Mutating an antibody Fv against a Pseudomonas DUF4224 protein

The target was a DUF4224 domain-containing protein from Pseudomonas: MSSIEFLEHQEVCDLTGARTKAGQVAVLRQNGIRHTIKRNGWPCVTTMALIASNSQQPKEKATWQSNKVG

The starting Fv, numbered sequentially along each chain: VH: EVQLVESGPALVKPTQTLTLTCSFSGFSLSTSMLQISWIRQPPGKALEWLALILILRRSEYITYSSSLKTRLTISKDTSKSQVVLTMTNMDPVDTATYYCARVGIPLPRLTWVFDLWGRGTLVTVSS VL: QPVLTQPPSASGTPGQRVTISCSGSSSNPGLDLDSWYQQVPGTAPKLLIYGDNNRPSGVPDRFSGSKSATSASLAISGLQSEDEADYYCAARQTGDELYFVFGGGTKLTVL

Modelled complex:
């Protein structure tokens, strides 16, 4: 019983057209594709993120707002 | 160059099971995502989507048309670079040209498209 | 099951601009109108427009698209005789699972 299916590195390369961690993250953010960042800086993308409706994905804008107080 | 070719019987009798094969070439299953879909078109009628398989290196995602899901099975044979569609209990209303198509997910934003189509194969269901 | 409604036919004369509409049910959250296909009689369909207004290589820029959450429009400017074909919109619908649906098709006649 598998929980979550993850895209492997080459699959993320194919999806984003980028081979660097910064490039992949930038493309995923710019296109509003759900992802998390691994401890080593590489993005992690699930099959559920691929099949989700665009209305079910975060809208890419300034990504995570800074935690500025004020 | 990526190519898709459908193969299967031209004639099927009612109640029989149809098996269609989509053969593809021009890339390796071991190094990339591959998404294949089956679409049919009865003569003179609209396109009807049947099934999708998303092939990942260690997993797959499969979905079917809700109206036909009890009759459809899609599977892969990576050793032969093929995707196979099986449709049970064929009826004359299932007479159609059956296409396999590559599914693309181009950016910007997730957009799912059928960006490469086979030539289609006509399947006639008749006694 | 979502339904995509297209007019069954459209017509124009060479040089004119023609539009073809595609509308989905207003009650279908998770619907994404992703693409348009051209099918010349006797041939397989081909991808014509995807997303808002993106053209694959080889598709002339006189083909354009626009869309909102529940509807899409294909426009053909400078109509030519070879544009006589069937045109299909397509959408993906995400509910419990991912589904695809085609519109009923529009037969374009060039007069």
């Amino acid at each position: 019983m598998s929980s979550i299916e993850f895209l492997e590195h080459q699959e993320v390369c194919d999806l984003t057209g980028a081979r660097t961690k910064a490039g992949q993250v930038a493309v995923l953010r710019q296109n509003g594709i759900r992802h998390t960042i691994k401890r080593n800086g590489w993005p992690c993308v699930t099959t559920m993120a691929l099949i989700a409706s665009n209305s079910q994905q975060p809208k890419e804008k300034a990504t995570w707002q800074s935690n500025k107080v004020g | 160059e990526v190519q898709l070719v459908e193969s299967g019987p031209a004639l099927v009798k009612p109640t029989q099971t149809l098996t269609l094969t989509c053969s593809f070439s021009g890339f390796s299953l071991s190094t990339s995502m591959l998404q294949i879909s089956w679409i049919r078109q009865p003569p003179g009628k609209a396109l009807e989507w049947l099934a999708l398989i998303l092939i990942l290196r260690r997993s797959e995602y499969i979905t079917y048309s809700s109206s036909l899901k009890t009759r459809l099975t899609i599977s892969k044979d990576t050793s032969k670079s093929q995707v196979v569609l099986t449709m049970t209990n064929m009826d004359p209303v299932d007479t159609a040209t059956y296409y396999c198509a590559r599914v693309g997910i181009p950016l910007p934003r997730l957009t799912w498209v059928f960006d490469l189509w086979g030539r289609g194969t006509l399947v006639t269901v008749s006694s | 099951q979502p339904v995509l409604t297209q007019p069954p036919s459209a017509s124009g004369t060479p040089g004119q601009r023609v539009t073809i509409s595609c509308s989905g049910s207003s009650s279908n959250p998770g619907l994404d109108l992703d693409s348009w296909y051209q099918q010349v009689p006797g041939t397989a369909p081909k991808l014509l427009i995807y997303g808002d207004n993106n053209r694959p290589s080889g598709v002339p820029d006189r083909f354009s698209g626009s869309k909102s959450a529940t509807s899409a429009s294909l426009a053909i400017s400078g109509l030519q005789s070879e544009d006589e074909a069937d045109y299909y919109c397509a959408a993906r619908q995400t509910g419990d699972e991912l589904y695809f649906v085609f519109g009923g098709g529009t037969k374009l006649t060039v007069l």

All structures and binding changes here came from a computational model's assessment of each variant's interface, and none was measured.

In the design combining H:S32->G, H:G104->E and H:R109->P (H: and L: mark the antibody chains, and target residues have no prefix), predicted recognition of the target improved over the start. In CDR-H3, H:R109 had hydrogen bonded to N31 and N54, whereas proline only grazed N31 and S55. The CDR-H1 glycine brushed E11 instead of D14, H:E104 made no lasting contact, and light-chain contacts with A52, S53 and N54 fell away. These losses did not explain the gain. All three mutations were carried forward as the incumbent.

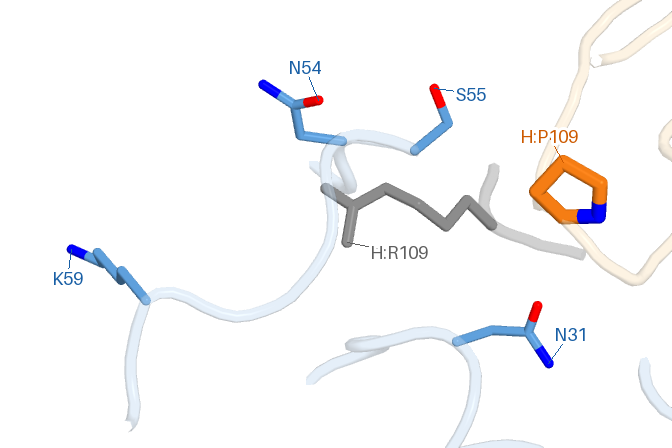
H:R109->P, with the old side chain in gray, the new one in orange, and target residues N31, N54, S55 and K59 in blue. These views use one predicted model apiece and draw its polar contacts as dashes; some don't hold up in repeat predictions, and the text doesn't count them.

With the incumbent as the baseline, H:R57->Q kept predicted affinity about level. This CDR-H2 arginine had packed against E8 and formed a salt bridge with it. Glutamine retained only the hydrogen bond from its backbone to E11, which suggested that the charge pair was dispensable. The incumbent kept its arginine.

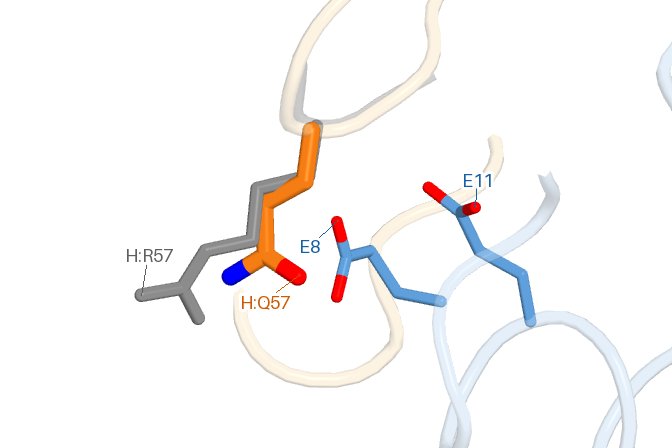
H:R57->Q beside target residues E8 and E11.

The bottom line on H:M33->I with L:P29->I was improved predicted binding. Like methionine, H:I33 rested against E11, but its backbone also hydrogen bonded to D14. The pose shifted, bringing H:I105 and H:L107 onto L15 and letting L:R92 bond to the I51 backbone. The shorter, branched side chain may have seated CDR-H1 better against this helix, although the CDR-L1 mutation, despite making no steady contact, could have contributed. Both were kept.

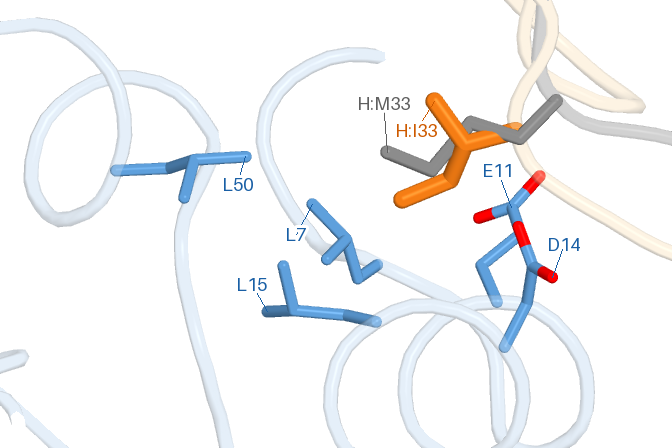
H:M33->I among target residues L7, E11, D14, L15 and L50.

In this model, H:S59->F, L:R92->L and L:L98->F appeared to leave the antibody far worse at binding. H:S59 in CDR-H2 had lacked a stable contact, but in CDR-L3, L:R92 had bonded to the I51 backbone and L:L98 had packed against that residue. Disturbing the hold on I51 was a plausible cause, though the design could not be placed reliably enough to tell.

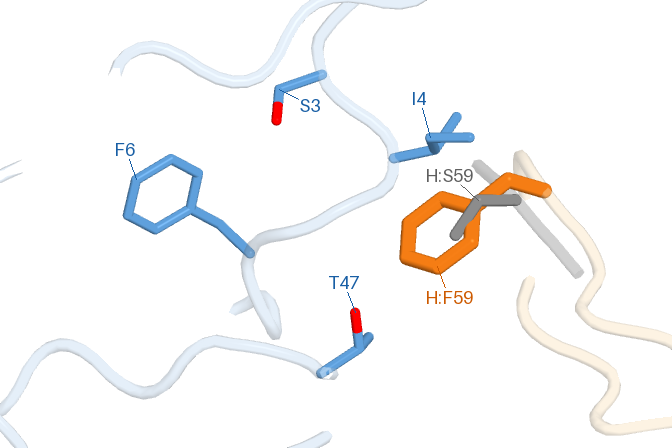
H:S59->F overlaid on the earlier pose, near target residues S3, I4, F6 and T47.

With L:D96->F and L:L98->Q made, binding was expected to be far poorer than the incumbent's. The original CDR-L3 residues had lain against A52 and I51, respectively, and no trustworthy pose emerged for their replacements. Polar glutamine probably suited the hydrophobic I51 less well than leucine, but the bulky phenylalanine could also have interfered.

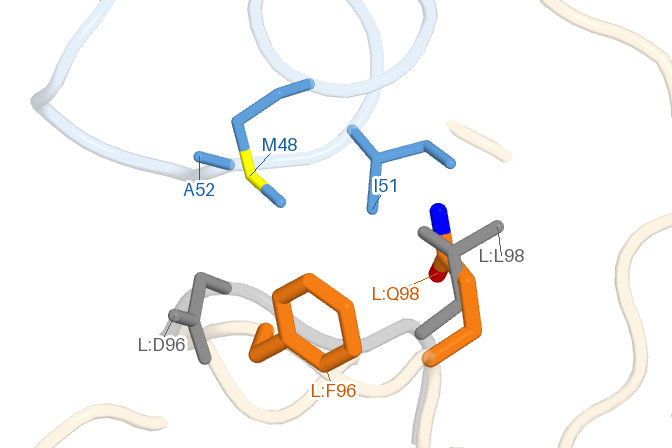
L:D96->F and L:L98->Q overlaid on the earlier pose, with target residues M48, I51 and A52.

In the H:T31->D design, modelled recognition was better than in the incumbent. Threonine at this CDR-H1 position had only skimmed Q10, while aspartate hydrogen bonded to it through its own backbone. As the sole mutation, it earned the credit and was carried forward. Since the bond came from the main chain, the side chain may have helped indirectly by settling the loop.

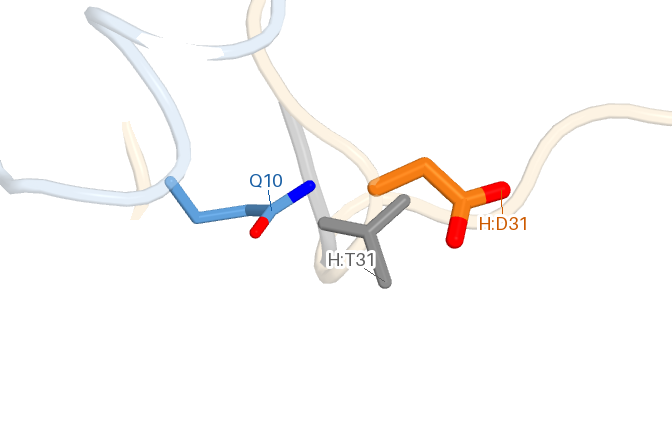
H:T31->D next to target residue Q10.

Against that new incumbent, H:R57->S with H:L110->I sharply lowered predicted affinity. Serine gave up the packing and salt bridge with E8 but added a hydrogen bond to E11. In CDR-H3, isoleucine stayed on I33 and bonded through its backbone to N31, while nearby H:L107 lost I33. Because losing the E8 contacts had been tolerated with glutamine, disturbed packing around I33 seemed the likelier cause, though neither mutation was tested alone.

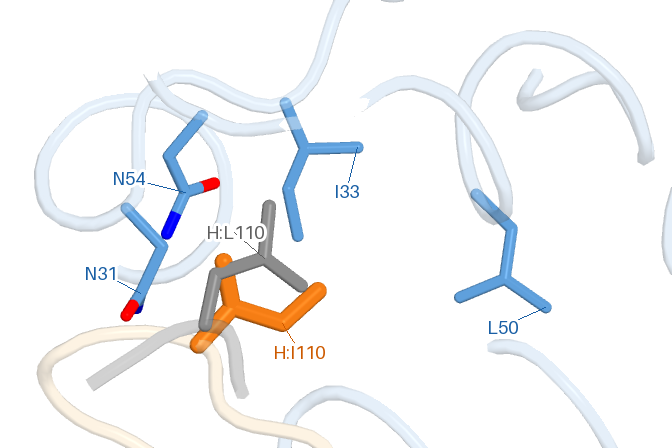
H:L110->I with target residues N31, I33, L50 and N54.

The verdict on H:G32->R, L:G95->T and L:L98->K was much poorer computed binding. H:G32 had sat lightly against Q10, E11 and D14, the L:G95 backbone had hydrogen bonded to S53, and L:L98 had covered I51. The model found no dependable arrangement for this design. Crowding at either glycine site, or a charge beside I51, could have been responsible.

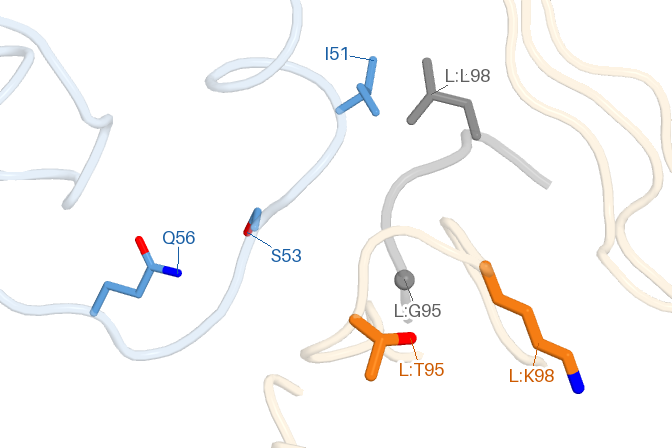
L:G95->T and L:L98->K with target residues I51, S53 and Q56.

As modelled, H:G32->S with H:E60->D left the antibody worse at binding than the incumbent. The restored serine grazed only D14, the CDR-H2 aspartate lost the contact glutamate had made with M1, and the pose moved. Aspartate kept the charge but was a carbon shorter, so reach may have mattered, as may the loss of glycine's flexibility.

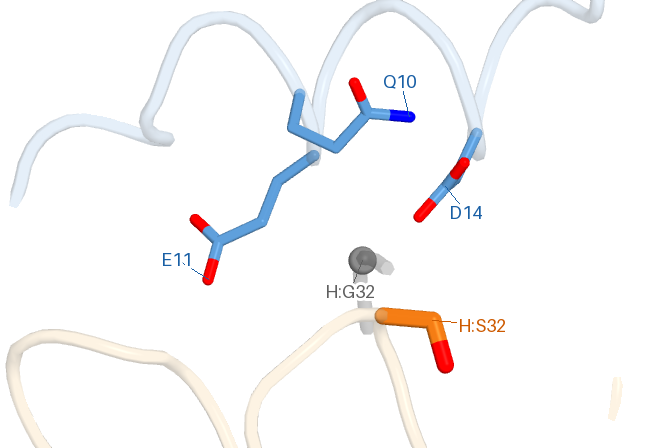
H:G32->S near target residues Q10, E11 and D14.

Once H:P108->Q, H:L110->R and L:R92->F were introduced, binding was predicted to be far weaker. Glutamine, like proline, hardly touched the target. Arginine left I33 to hydrogen bond with N54 and the backbones of L50 and A52, and phenylalanine could not supply L:R92's bond to I51. In the shifted pose, H:Y61 and H:I62 reached S2, but H:L107 lost L15 and I33, and H:R57 lost its salt bridge. The new polar contacts apparently could not make up for these losses.

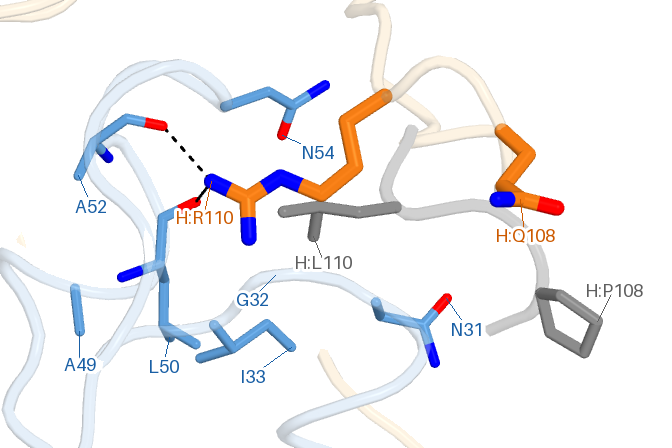
H:L110->R and H:P108->Q among target residues including N31, I33, L50, A52 and N54.

In the design with L:T94->I and L:L98->D, predicted recognition fell far below the incumbent's. L:T94 had merely brushed S53, whereas L:L98 had packed against I51, where a carboxylate would be costly to bury. No reliable pose was available to confirm this, but every replacement of L:L98 had ended the same way, whatever accompanied it.

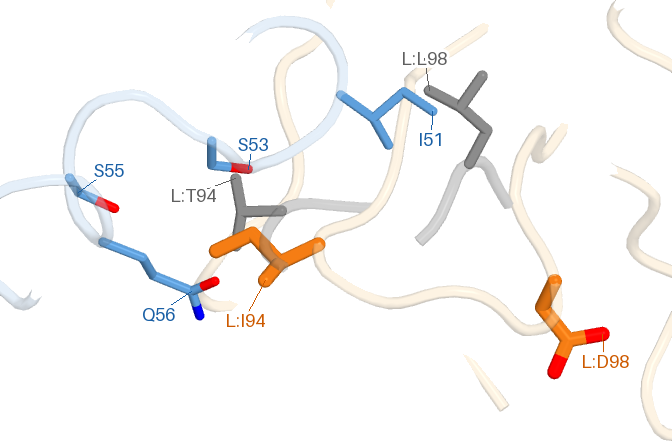
L:T94->I and L:L98->D overlaid on the earlier pose, with target residues I51, S53, S55 and Q56.

Relative to the incumbent, H:Y61->K lowered computed affinity. The CDR-H2 tyrosine had leaned on I51, while lysine formed a salt bridge with E5 instead, and L:G95 lost its hydrogen bonding to S53. This single mutation suggested that an aromatic ring against I51 was worth more than another charge pair with the target's acidic N-terminal stretch.

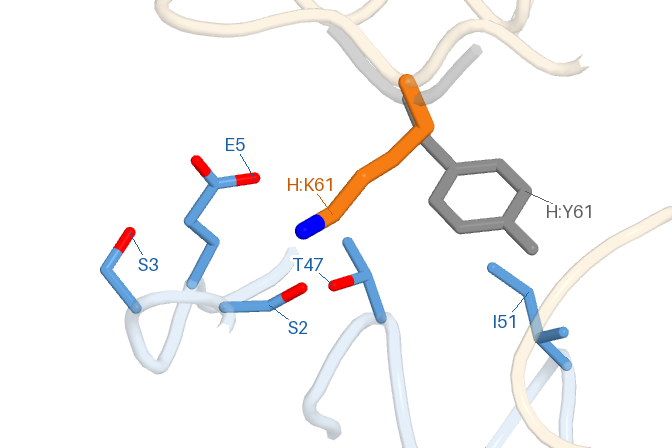
H:Y61->K with target residues S2, S3, E5, T47 and I51.

The upshot of H:D31->T, L:G95->N and L:D96->I was much poorer predicted binding. Returning to threonine undid the hydrogen bond to Q10. Asparagine lost glycine's bonding to S53 and only skimmed Q56, and isoleucine lost aspartate's faint contacts. L:T94 picked up S55 and L:E97 picked up I51, while H:S59 left E5. The reversion probably explained part of the drop, and a rearranged CDR-L3 may have added to it.

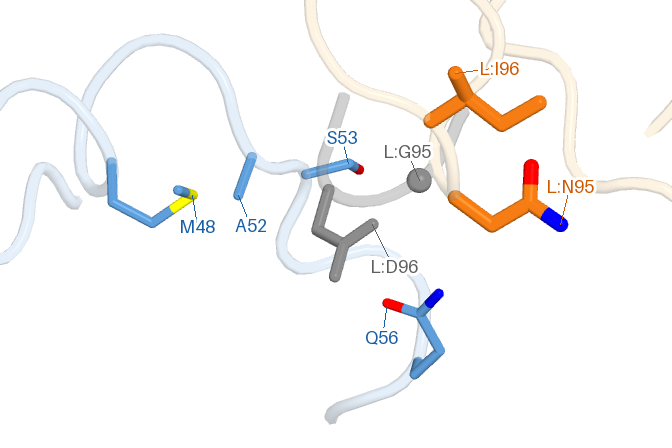
L:G95->N and L:D96->I with target residues M48, A52, S53 and Q56.

In the model, H:I33->S with H:R57->S appeared to make the antibody a far weaker binder. H:S33 barely reached E11 and no longer bonded to D14, while H:S57 again traded E8 for extra bonding to E11. The pose shifted, H:L107 left I33, L:R92 switched from I51 to S53, and L:G95 lost its bond to the S53 backbone. Two small serines may have offered too little bulk to hold this side of the interface in place.

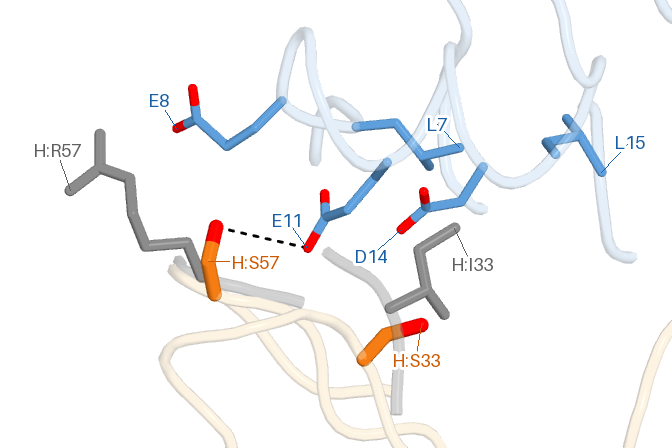
H:R57->S and H:I33->S with target residues L7, E8, E11, D14 and L15.

With H:R58->W and H:L110->I in place, binding was expected to be much poorer than the incumbent's. H:R58 in CDR-H2 had packed and formed a salt bridge with E8, and H:L110 had rested on I33. No convincing pose was found, so the cause remained open. Tryptophan removed a complementary charge, and the isoleucine, branched closer to the backbone than leucine, had already featured in another large drop.

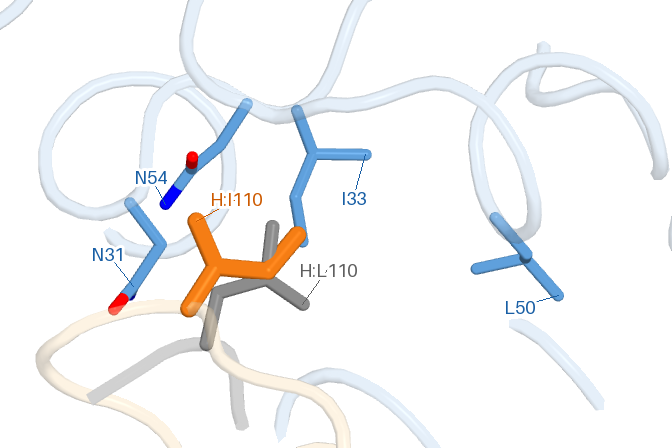
H:L110->I shown with target residues N31, I33, L50 and N54.

Taking the incumbent as the baseline, H:G32->T with L:G95->K greatly reduced predicted affinity. Threonine only grazed D14, and lysine lost the bonding to S53 without finding another partner. As the pose moved, L:D32 gained N54, but H:L107 lost L15 and L:R92 lost I51. Either site may have needed glycine's small size or backbone freedom.

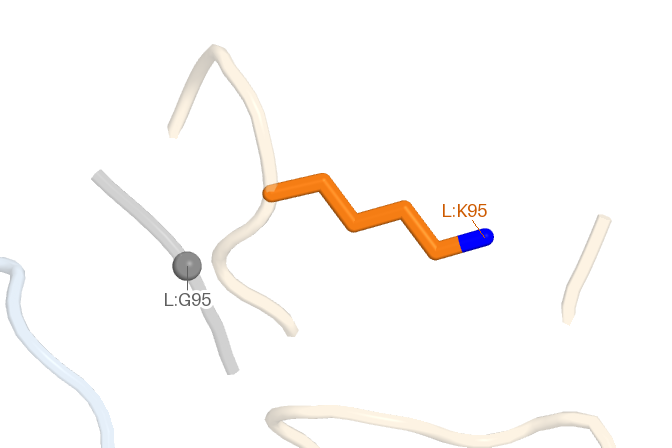
L:G95->K with the old binder overlaid on the new pose and no target residue near enough to draw.

The best design overall carried H:T31->D, H:S32->G, H:M33->I, H:G104->E, H:R109->P and L:P29->I. It was predicted to bind far better than the start, with moderate confidence in its interface: VH: EVQLVESGPALVKPTQTLTLTCSFSGFSLSDGILQISWIRQPPGKALEWLALILILRRSEYITYSSSLKTRLTISKDTSKSQVVLTMTNMDPVDTATYYCARVEIPLPPLTWVFDLWGRGTLVTVSS VL: QPVLTQPPSASGTPGQRVTISCSGSSSNIGLDLDSWYQQVPGTAPKLLIYGDNNRPSGVPDRFSGSKSATSASLAISGLQSEDEADYYCAARQTGDELYFVFGGGTKLTVL

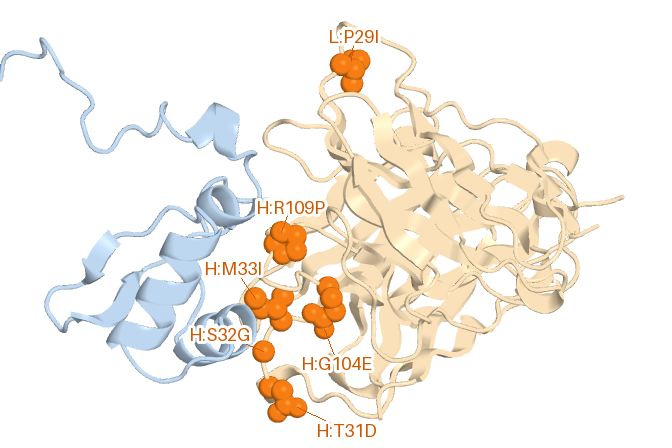
The whole final complex, with the target in pale blue, the binder in pale orange and the side chains that differ from the start as orange spheres.

The predictions favored hydrophobic cover for the target's nonpolar surface. H:Y61, H:W112 and L:L98 surrounded I51, H:I105 and H:W112 met L50, H:L107 spanned L15, V27, N31 and I33, and H:L110 also lay on I33. Tyrosine was preferred to lysine at H:61. Leucine looked safest at L:98 and H:110, where even hydrophobic substitutes fared badly, though always alongside other mutations.

Around that core, the predictions favored hydrogen bonds involving the main chain: H:D31 to Q10, H:I33 to D14, H:R57 to E11, L:R92 to I51 and L:G95 to S53. That meant aspartate, glycine and isoleucine at H:31 to H:33, arginine at L:92 and glycine at L:95, with only the aspartate tested in isolation. Arginines at H:57 and H:58 complemented E8, although glutamine served about as well at H:57. The moves to avoid, by these predictions, were enlarging the two glycines, putting polar or charged side chains in place of those covering I51, and giving up hydrophobic packing for extra hydrogen bonds or salt bridges.